# Fitting a minibinder to a Comamonas phage tail assembly protein

The surface this binder covers is a largely nonpolar stretch of helices and loops, bordered by charged side chains. It belongs to a phage tail assembly protein from Comamonas, and the sequence used may represent just one domain.

Target sequence: MSNKTVENNDNSKSVTLDTPLTLPSGTVITTVIVRKPSAGALRGLALSDLLRLQTDAIQTILPRVTEPMIVKQEVQNLDPADLVQLGTAVSSFLLPKADRADFQSE

Starting binder: DEDVFDLVNEINEVIIEEFEELKKIVKNEEEIEKYAKEYFKRGRERAKRKFEEIVREKGVDESSLKTLRVYIKNIKLLFKLLIHFLKLELNQ

Predicted structure:
Amino acid sequence: MSNKTVENNDNSKSVTLDTPLTLPSGTVITTVIVRKPSAGALRGLALSDLLRLQTDAIQTILPRVTEPMIVKQEVQNLDPADLVQLGTAVSSFLLPKADRADFQSE
Amino acid sequence: DEDVFDLVNEINEVIIEEFEELKKIVKNEEEIEKYAKEYFKRGRERAKRKFEEIVREKGVDESSLKTLRVYIKNIKLLFKLLIHFLKLELNQ
């Protein structure tokens, strides 16, 4: 059995974009891995700005936590629904691990 | 497109307002556990009404509606995060 799918684990989450992102190179990104932000990745960010999906906060943190990296200039090219998805994925890692599991149960 | 995040913020502010009222009355984690559920339920109701108001009054396009729906599905996450960080503050 081949397990070629991207794994979700305690330190990362796979997000499939509703609207694939086409980079200037012509590369098309359809799935983004969001990694749990380190304290360093949060440097310079107000938590309230991140939770409110403020553009400056999202532009700052997404390059630090996305694989492939979505650089600041390309964040503006994301479909807004996908930006919300990515922002909430990043934010979910700020909960203790036990509290994150609660979103998957009734 | 140009205003969708302003609309997200309008809904966001409703939840934040309810959280701030909770914050004014709780002094410790035990009181948070006692009251948080009630404040979230009220906040969720207000947020849903704000969403309906936005759709009715401002006439949102399909892209904005899609974005708002994704946000509404995650509104509990926002409240849980606010609670988590309040617990950290109170335990200092």

The binder is a 92-residue helical minibinder that meets the target with helices 1 and 3. Each step changes the reference, meaning the best design so far, and is compared with it. All structures and outcomes here are predictions from a model, with no experimental test behind them.

## Helices 1 and 3 against the target

Step 1. What happens with V8F in helix 1 and Y71P in helix 3?

Prediction: The pair comes out behind. Binder F8 reaches target L53 and V84, where valine only grazed L53. However, Y71 rested against those same residues, and proline keeps no stable contact. Proline also lacks the backbone NH that a helix uses for hydrogen bonding, making it a plausible culprit, although neither change is tested alone.

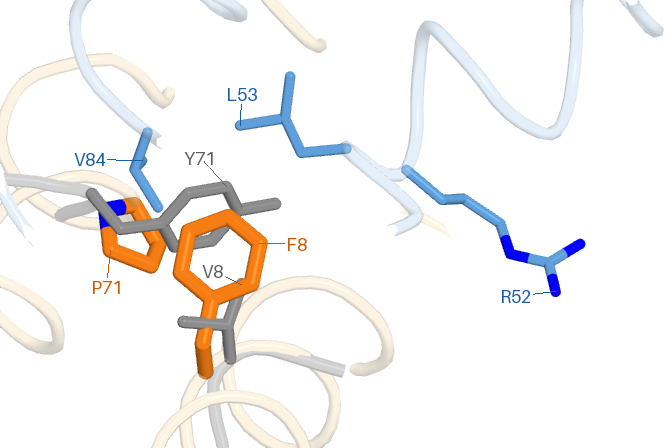
V8F and Y71P near target R52, L53 and V84, with old side chains in gray, new ones in orange and target residues in blue. Dashes in these pictures mark polar contacts in a single prediction; the text counts only contacts that most of the models share.

Step 2. How does L77T, in helix 3, fare?

Prediction: It is expected to diminish binding. Leucine spans target T88, S92, L95 and F103, while threonine retains only S92 and F103. The shorter, more polar side chain probably covers too little of this surface.

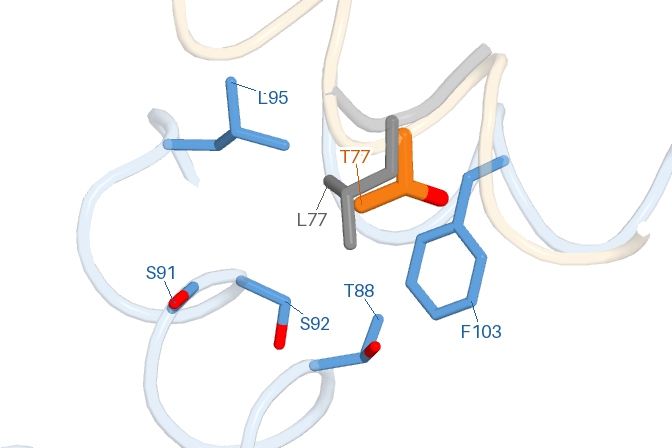
L77T with target T88, S91, S92, L95 and F103.

Step 3. What follows from combining E13V in helix 1 with T67R in helix 3?

Prediction: Together they are predicted to be damaging. Valine gives up the salt bridge from binder E13 to target R52. Arginine forms one with target D79, but loses threonine's contact with P80 and its hydrogen bond to the A81 backbone. The binder shifts, and its K66 parts from D79. Either change could be responsible.

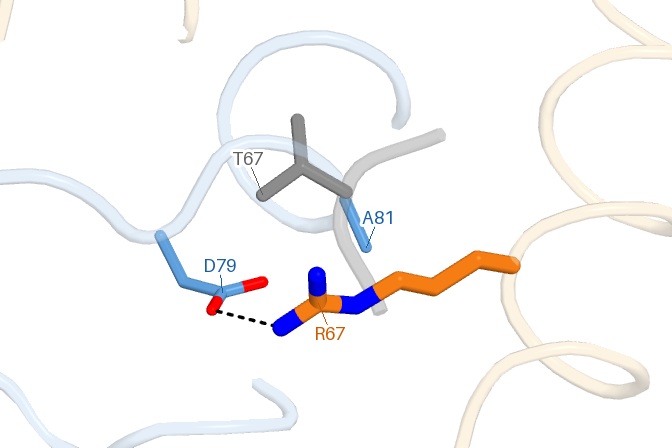
T67R with target D79 and A81, the old binder superimposed on the new pose.

Step 4. What does K73G do in helix 3?

Prediction: The change is tolerated, and the reference stays. Neither lysine nor glycine makes a lasting contact with the target here. Glycine generally destabilizes helices, but no net cost shows.

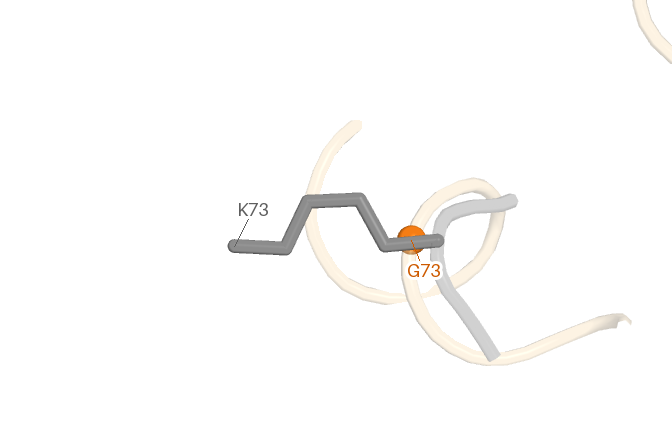
K73G, with no target residue near enough to be drawn.

Step 5. And K66Y, earlier in the same helix?

Prediction: It finishes about level, so the reference is kept. Lysine forms salt bridges with target D18 and D79 and touches A81. Tyrosine keeps the A81 contact, lies against D18 and hydrogen-bonds to it. A positive charge appears to be optional at this acidic edge.

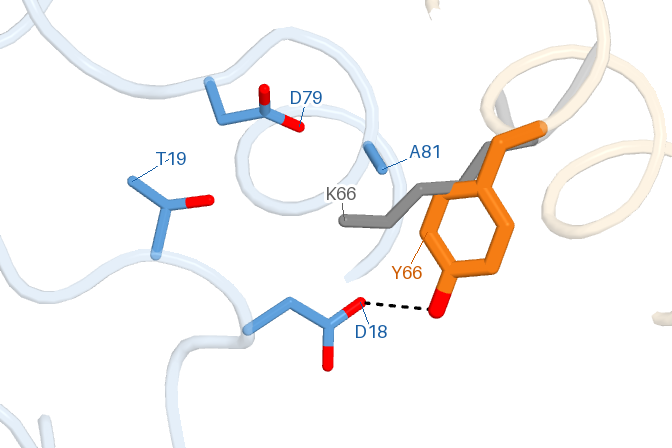
K66Y with target D18, T19, D79 and A81.

## Helix 3, between target A81 and P96

Step 6. What is the effect of V70I with L81A?

Prediction: Binding is predicted to diminish sharply. Binder I70 keeps valine's contact with target V84 and adds A81. Meanwhile, binder L81 sat among target L51, S91, L94 and L95, and alanine reaches only L51. An underfilled nonpolar pocket is the likelier explanation, though the pair does not prove it.

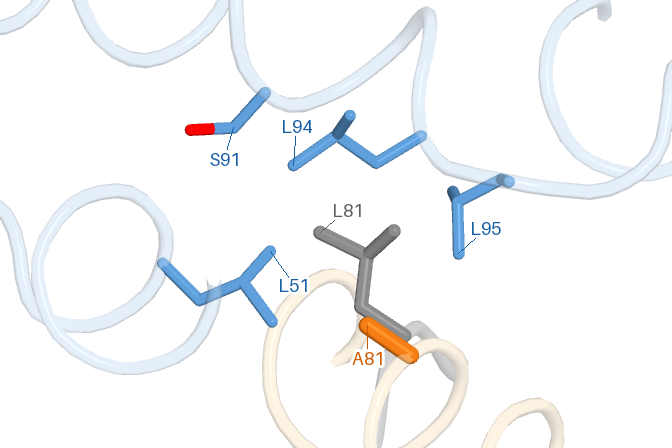
L81A with target L51, S91, L94 and L95.

Step 7. How do L81R and H84F fare together?

Prediction: They come out far behind. The model cannot place the binder reliably, so there are no new contacts to interpret. In the reference, binder L81 sits among target leucines and H84 leans on target P96. Burying arginine's charge among leucines would be costly, but this step cannot separate the changes.

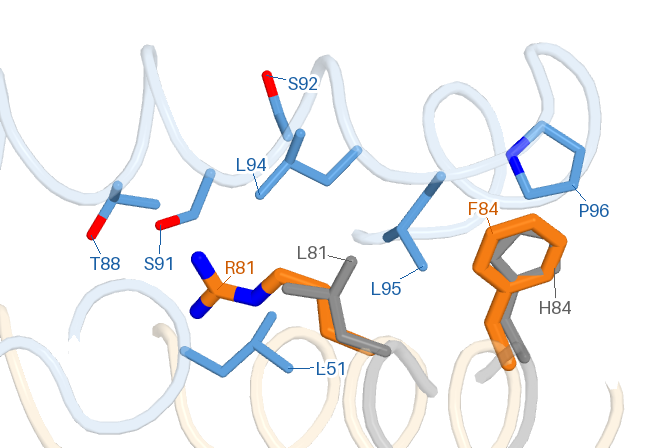
L81R and H84F with target L51, T88, S91, S92, L94, L95 and P96.

Step 8. What about T67Y on its own?

Prediction: This is predicted to be severely damaging, and the binder's placement becomes uncertain. Threonine fits against target P80 and A81 and hydrogen-bonds to the A81 backbone. There may be too little room for a large side chain, which would also fit the shift seen with arginine in step 3.

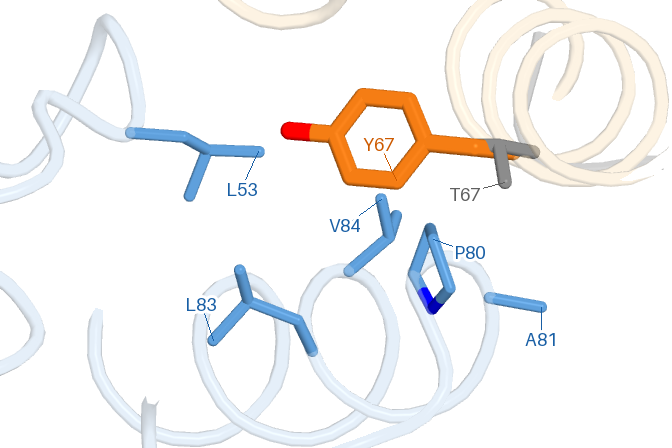
T67Y with target L53, P80, A81, L83 and V84.

Step 9. What do S63N and L78E bring to helix 3?

Prediction: The pair is tolerated, and the reference stands. Serine only brushed target D79, and asparagine makes no stable contact. Glutamate skims target L51 and R52, where leucine rested firmly on L51. Binder F85 picks up a contact with L51, which may compensate.

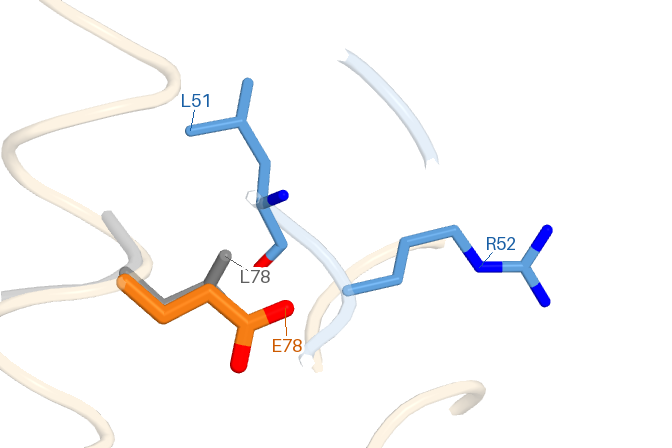
L78E with target L51 and R52.

## Around the target's L51 to Q54 segment

Step 10. How does N74H, in the middle of helix 3, compare?

Prediction: It is predicted to boost binding and becomes the reference. Asparagine simply touched target T88. Histidine keeps that contact, reaches L53, and hydrogen-bonds to T88 and the L51 backbone. Its ring offers both a flat surface and polar nitrogens, which plausibly suits this mixed site. In helix 1, F5 also gains target T55 and V84, and N12 gains a hydrogen bond to the target's R52 backbone.

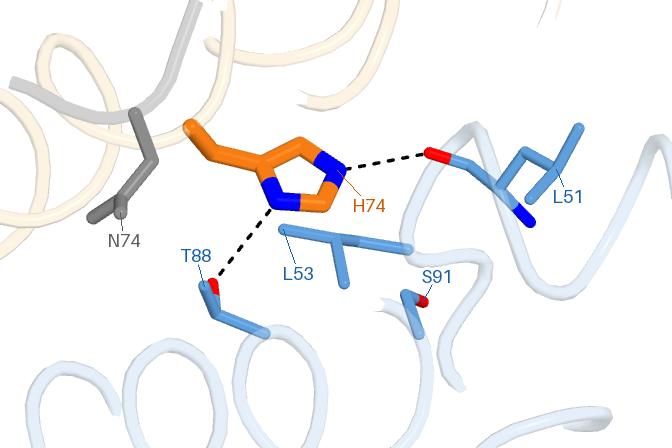
N74H with target L51, L53, T88 and S91.

Step 11. With H74 in place, what do F5I in helix 1 and L81I in helix 3 do?

Prediction: They fall behind the new reference. Binder F5 covered target T55, P80, L83 and V84, whereas isoleucine meets only L53 and L83. Binder I81 loses target L94, and N12 lets go of target R52. Both changes reduce nonpolar contact, so either may contribute.

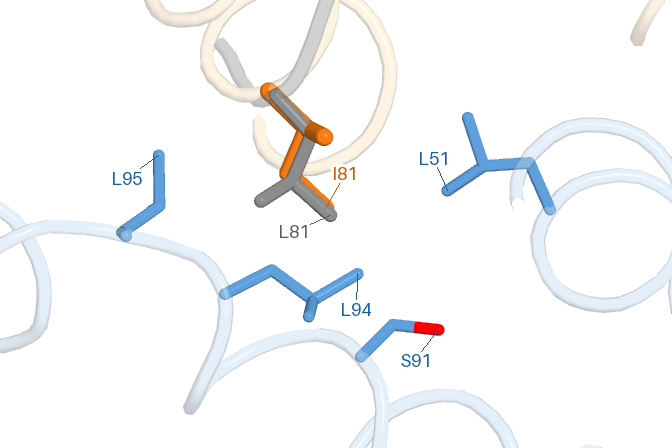
L81I with target L51, S91, L94 and L95.

Step 12. What comes of N9D in helix 1 with L78Q in helix 3?

Prediction: The combination is expected to diminish binding. Aspartate loses asparagine's hydrogen bond to target Q54, merely skirting that residue and R52. Glutamine trades leucine's nonpolar contact with target L51 for a hydrogen bond to its backbone. Since glutamate at binder position 78 was tolerated in step 9, polarity there is not a sufficient explanation.

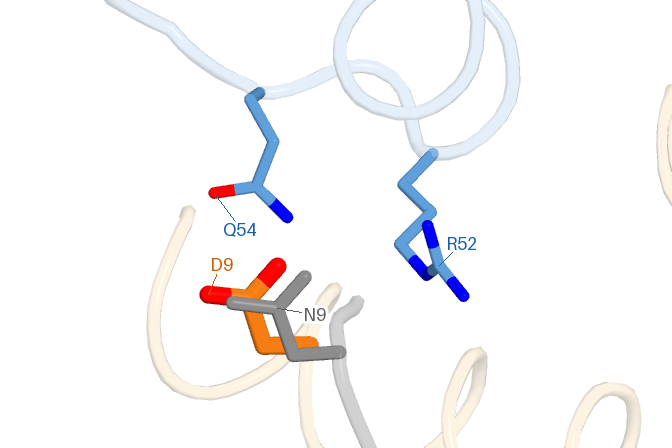
N9D with target R52 and Q54.

Step 13. What does L81I do alone?

Prediction: It is predicted to be damaging. Isoleucine touches target L51, S91, L94 and L95 just as leucine does, but binder F85, a turn away, loses target L47 and L51. Branching close to the backbone may disturb the local fit. Together with the alanine and arginine steps, this suggests a site sensitive to shape as well as to size and charge.

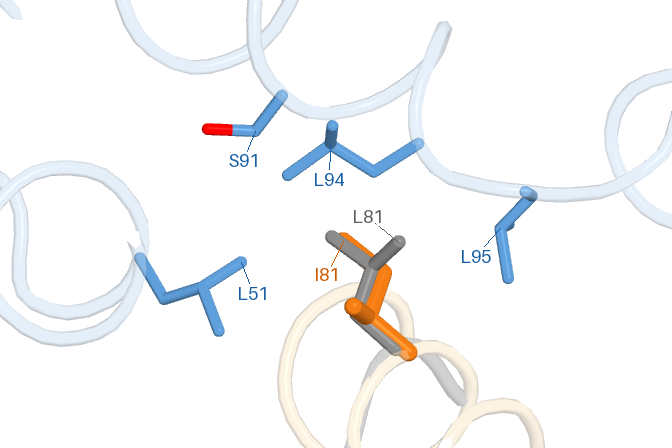
L81I with target L51, S91, L94 and L95.

## Along the interface from P96 to R52

Step 14. How does H84F fare alone?

Prediction: It is tolerated, with no change of reference. Phenylalanine lies against target P96 as histidine does, so either ring seems to serve. Binder K76 also gains contact with target F103 and a salt bridge to D102, without a net benefit. This points to L81R as the main problem in step 7, although the reference then lacked H74.

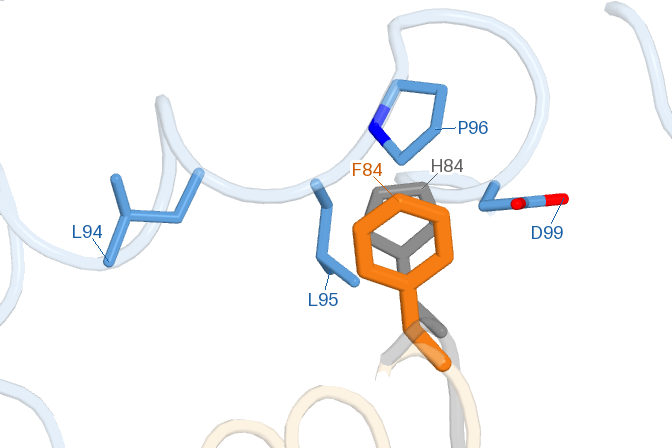
H84F with target L94, L95, P96 and D99.

Step 15. What happens with V70W in helix 3?

Prediction: It comes out far behind. Valine sits against target V84, while tryptophan lies on Q85 and T88 instead. Across the interface, binder N9 and N12 lose their hydrogen bonds to target Q54 and R52. The bulky ring probably cannot fit valine's space and disturbs how both helices sit.

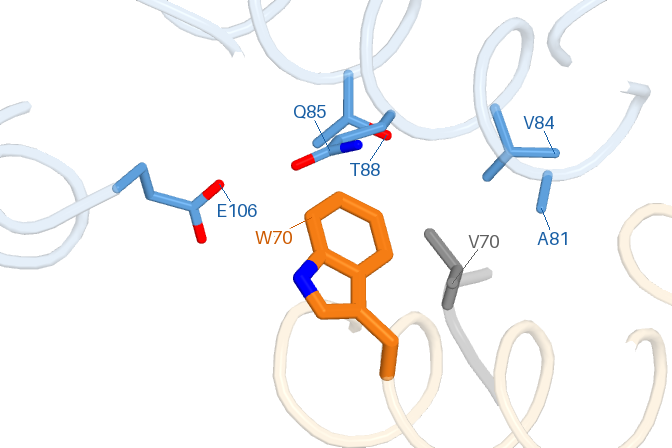
V70W with target A81, V84, Q85, T88 and E106.

Step 16. What about Y71Q with F79Y, both in helix 3?

Prediction: The pair is predicted to be damaging. Binder Y71 rested on target L53, while glutamine only grazes L53 and V84. Neither ring at binder position 79 holds a contact with the target. Losing aromatic cover at position 71 is the more direct explanation, consistent with step 1, but an effect of F79Y on the binder's fold remains possible.

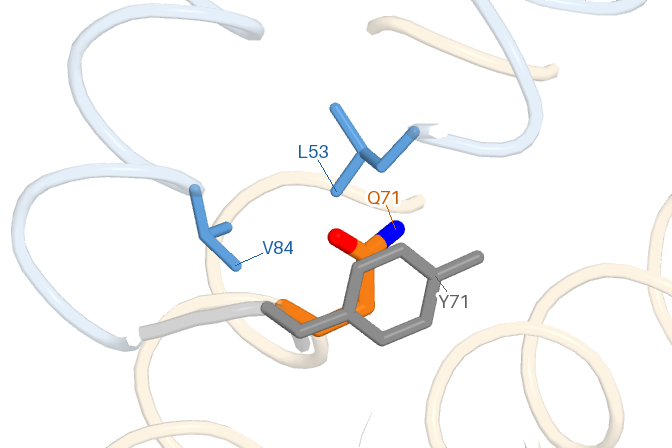
Y71Q with target L53 and V84.

Step 17. How do N12Q in helix 1 and L78F in helix 3 compare?

Prediction: The pair is predicted to be advantageous, and both changes enter the reference. Glutamine preserves asparagine's contact with target R52 and the hydrogen bond to its backbone. Phenylalanine keeps target L51 and extends to R52, and aromatic rings often sit well against arginine. Binder Y71 regains target V84, while N9 loses its bond to Q54. The broader reach of F78 may explain the gain, but neither change is isolated.

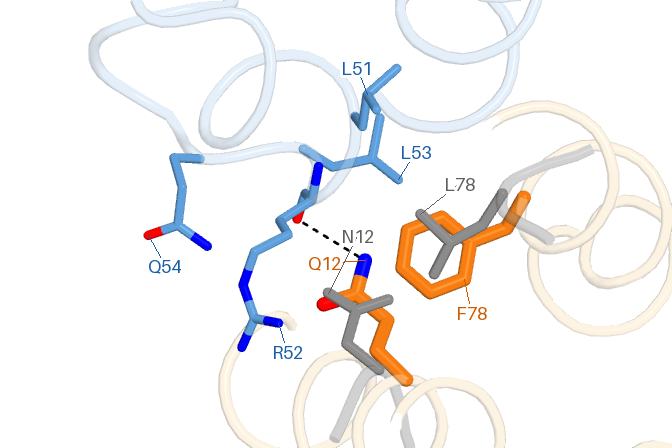
N12Q and L78F with target L51, R52, L53 and Q54.

Step 18. What do N9S in helix 1 and I32V in helix 2 do?

Prediction: They make little difference and are not carried forward. Binder N9 now only brushes target R52, as does serine. Position 32 has no stable target contact with either side chain, so the pair has little interface to disturb.

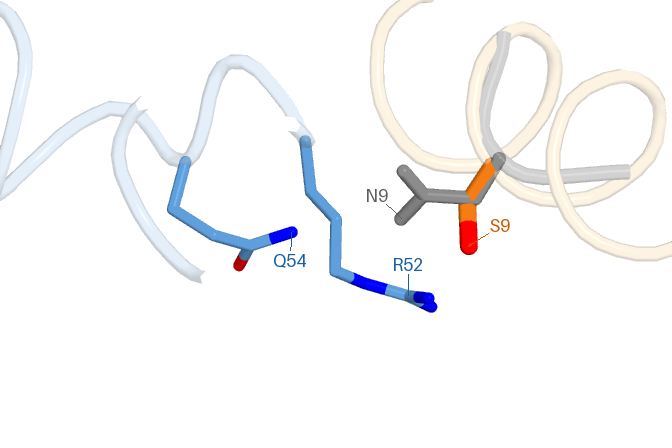
N9S with target R52 and Q54.

## The interface as a whole

The best design is the reference from step 17, carrying N12Q, N74H and L78F. It comes out far ahead of the start in the prediction, and its interface is modelled with confidence.

Final binder: DEDVFDLVNEIQEVIIEEFEELKKIVKNEEEIEKYAKEYFKRGRERAKRKFEEIVREKGVDESSLKTLRVYIKHIKLFFKLLIHFLKLELNQ

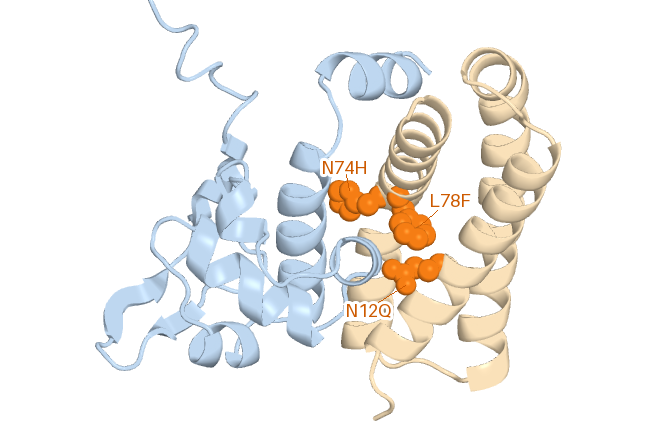
The whole final complex, with the target in pale blue, the binder in pale orange and side chains that differ from the start as orange spheres.

The predictions favor a well-fitted nonpolar face on helix 3. Binder position 81 prefers leucine, among target L51, S91, L94 and L95, with F85 beside it covering target L47, L51 and L94. Position 77 does better with leucine than threonine. Positions 67 and 70 suit compact side chains, threonine and valine, against target P80, A81 and V84.

Histidine is favored at binder position 74, beside target T88, although the hydrogen bonds from step 10 do not persist in the final model. With less certainty, because they were changed only in pairs, the predictions favor aromatic rings at binder positions 5, 71 and 78, and Q12 and E13 facing target R52. Binder positions 66, 73 and 84 each accept the alternative tried.

The predictions argue against bulky rings at binder positions 67 and 70, against shrinking, charging or reshaping L81, and against proline within helix 3.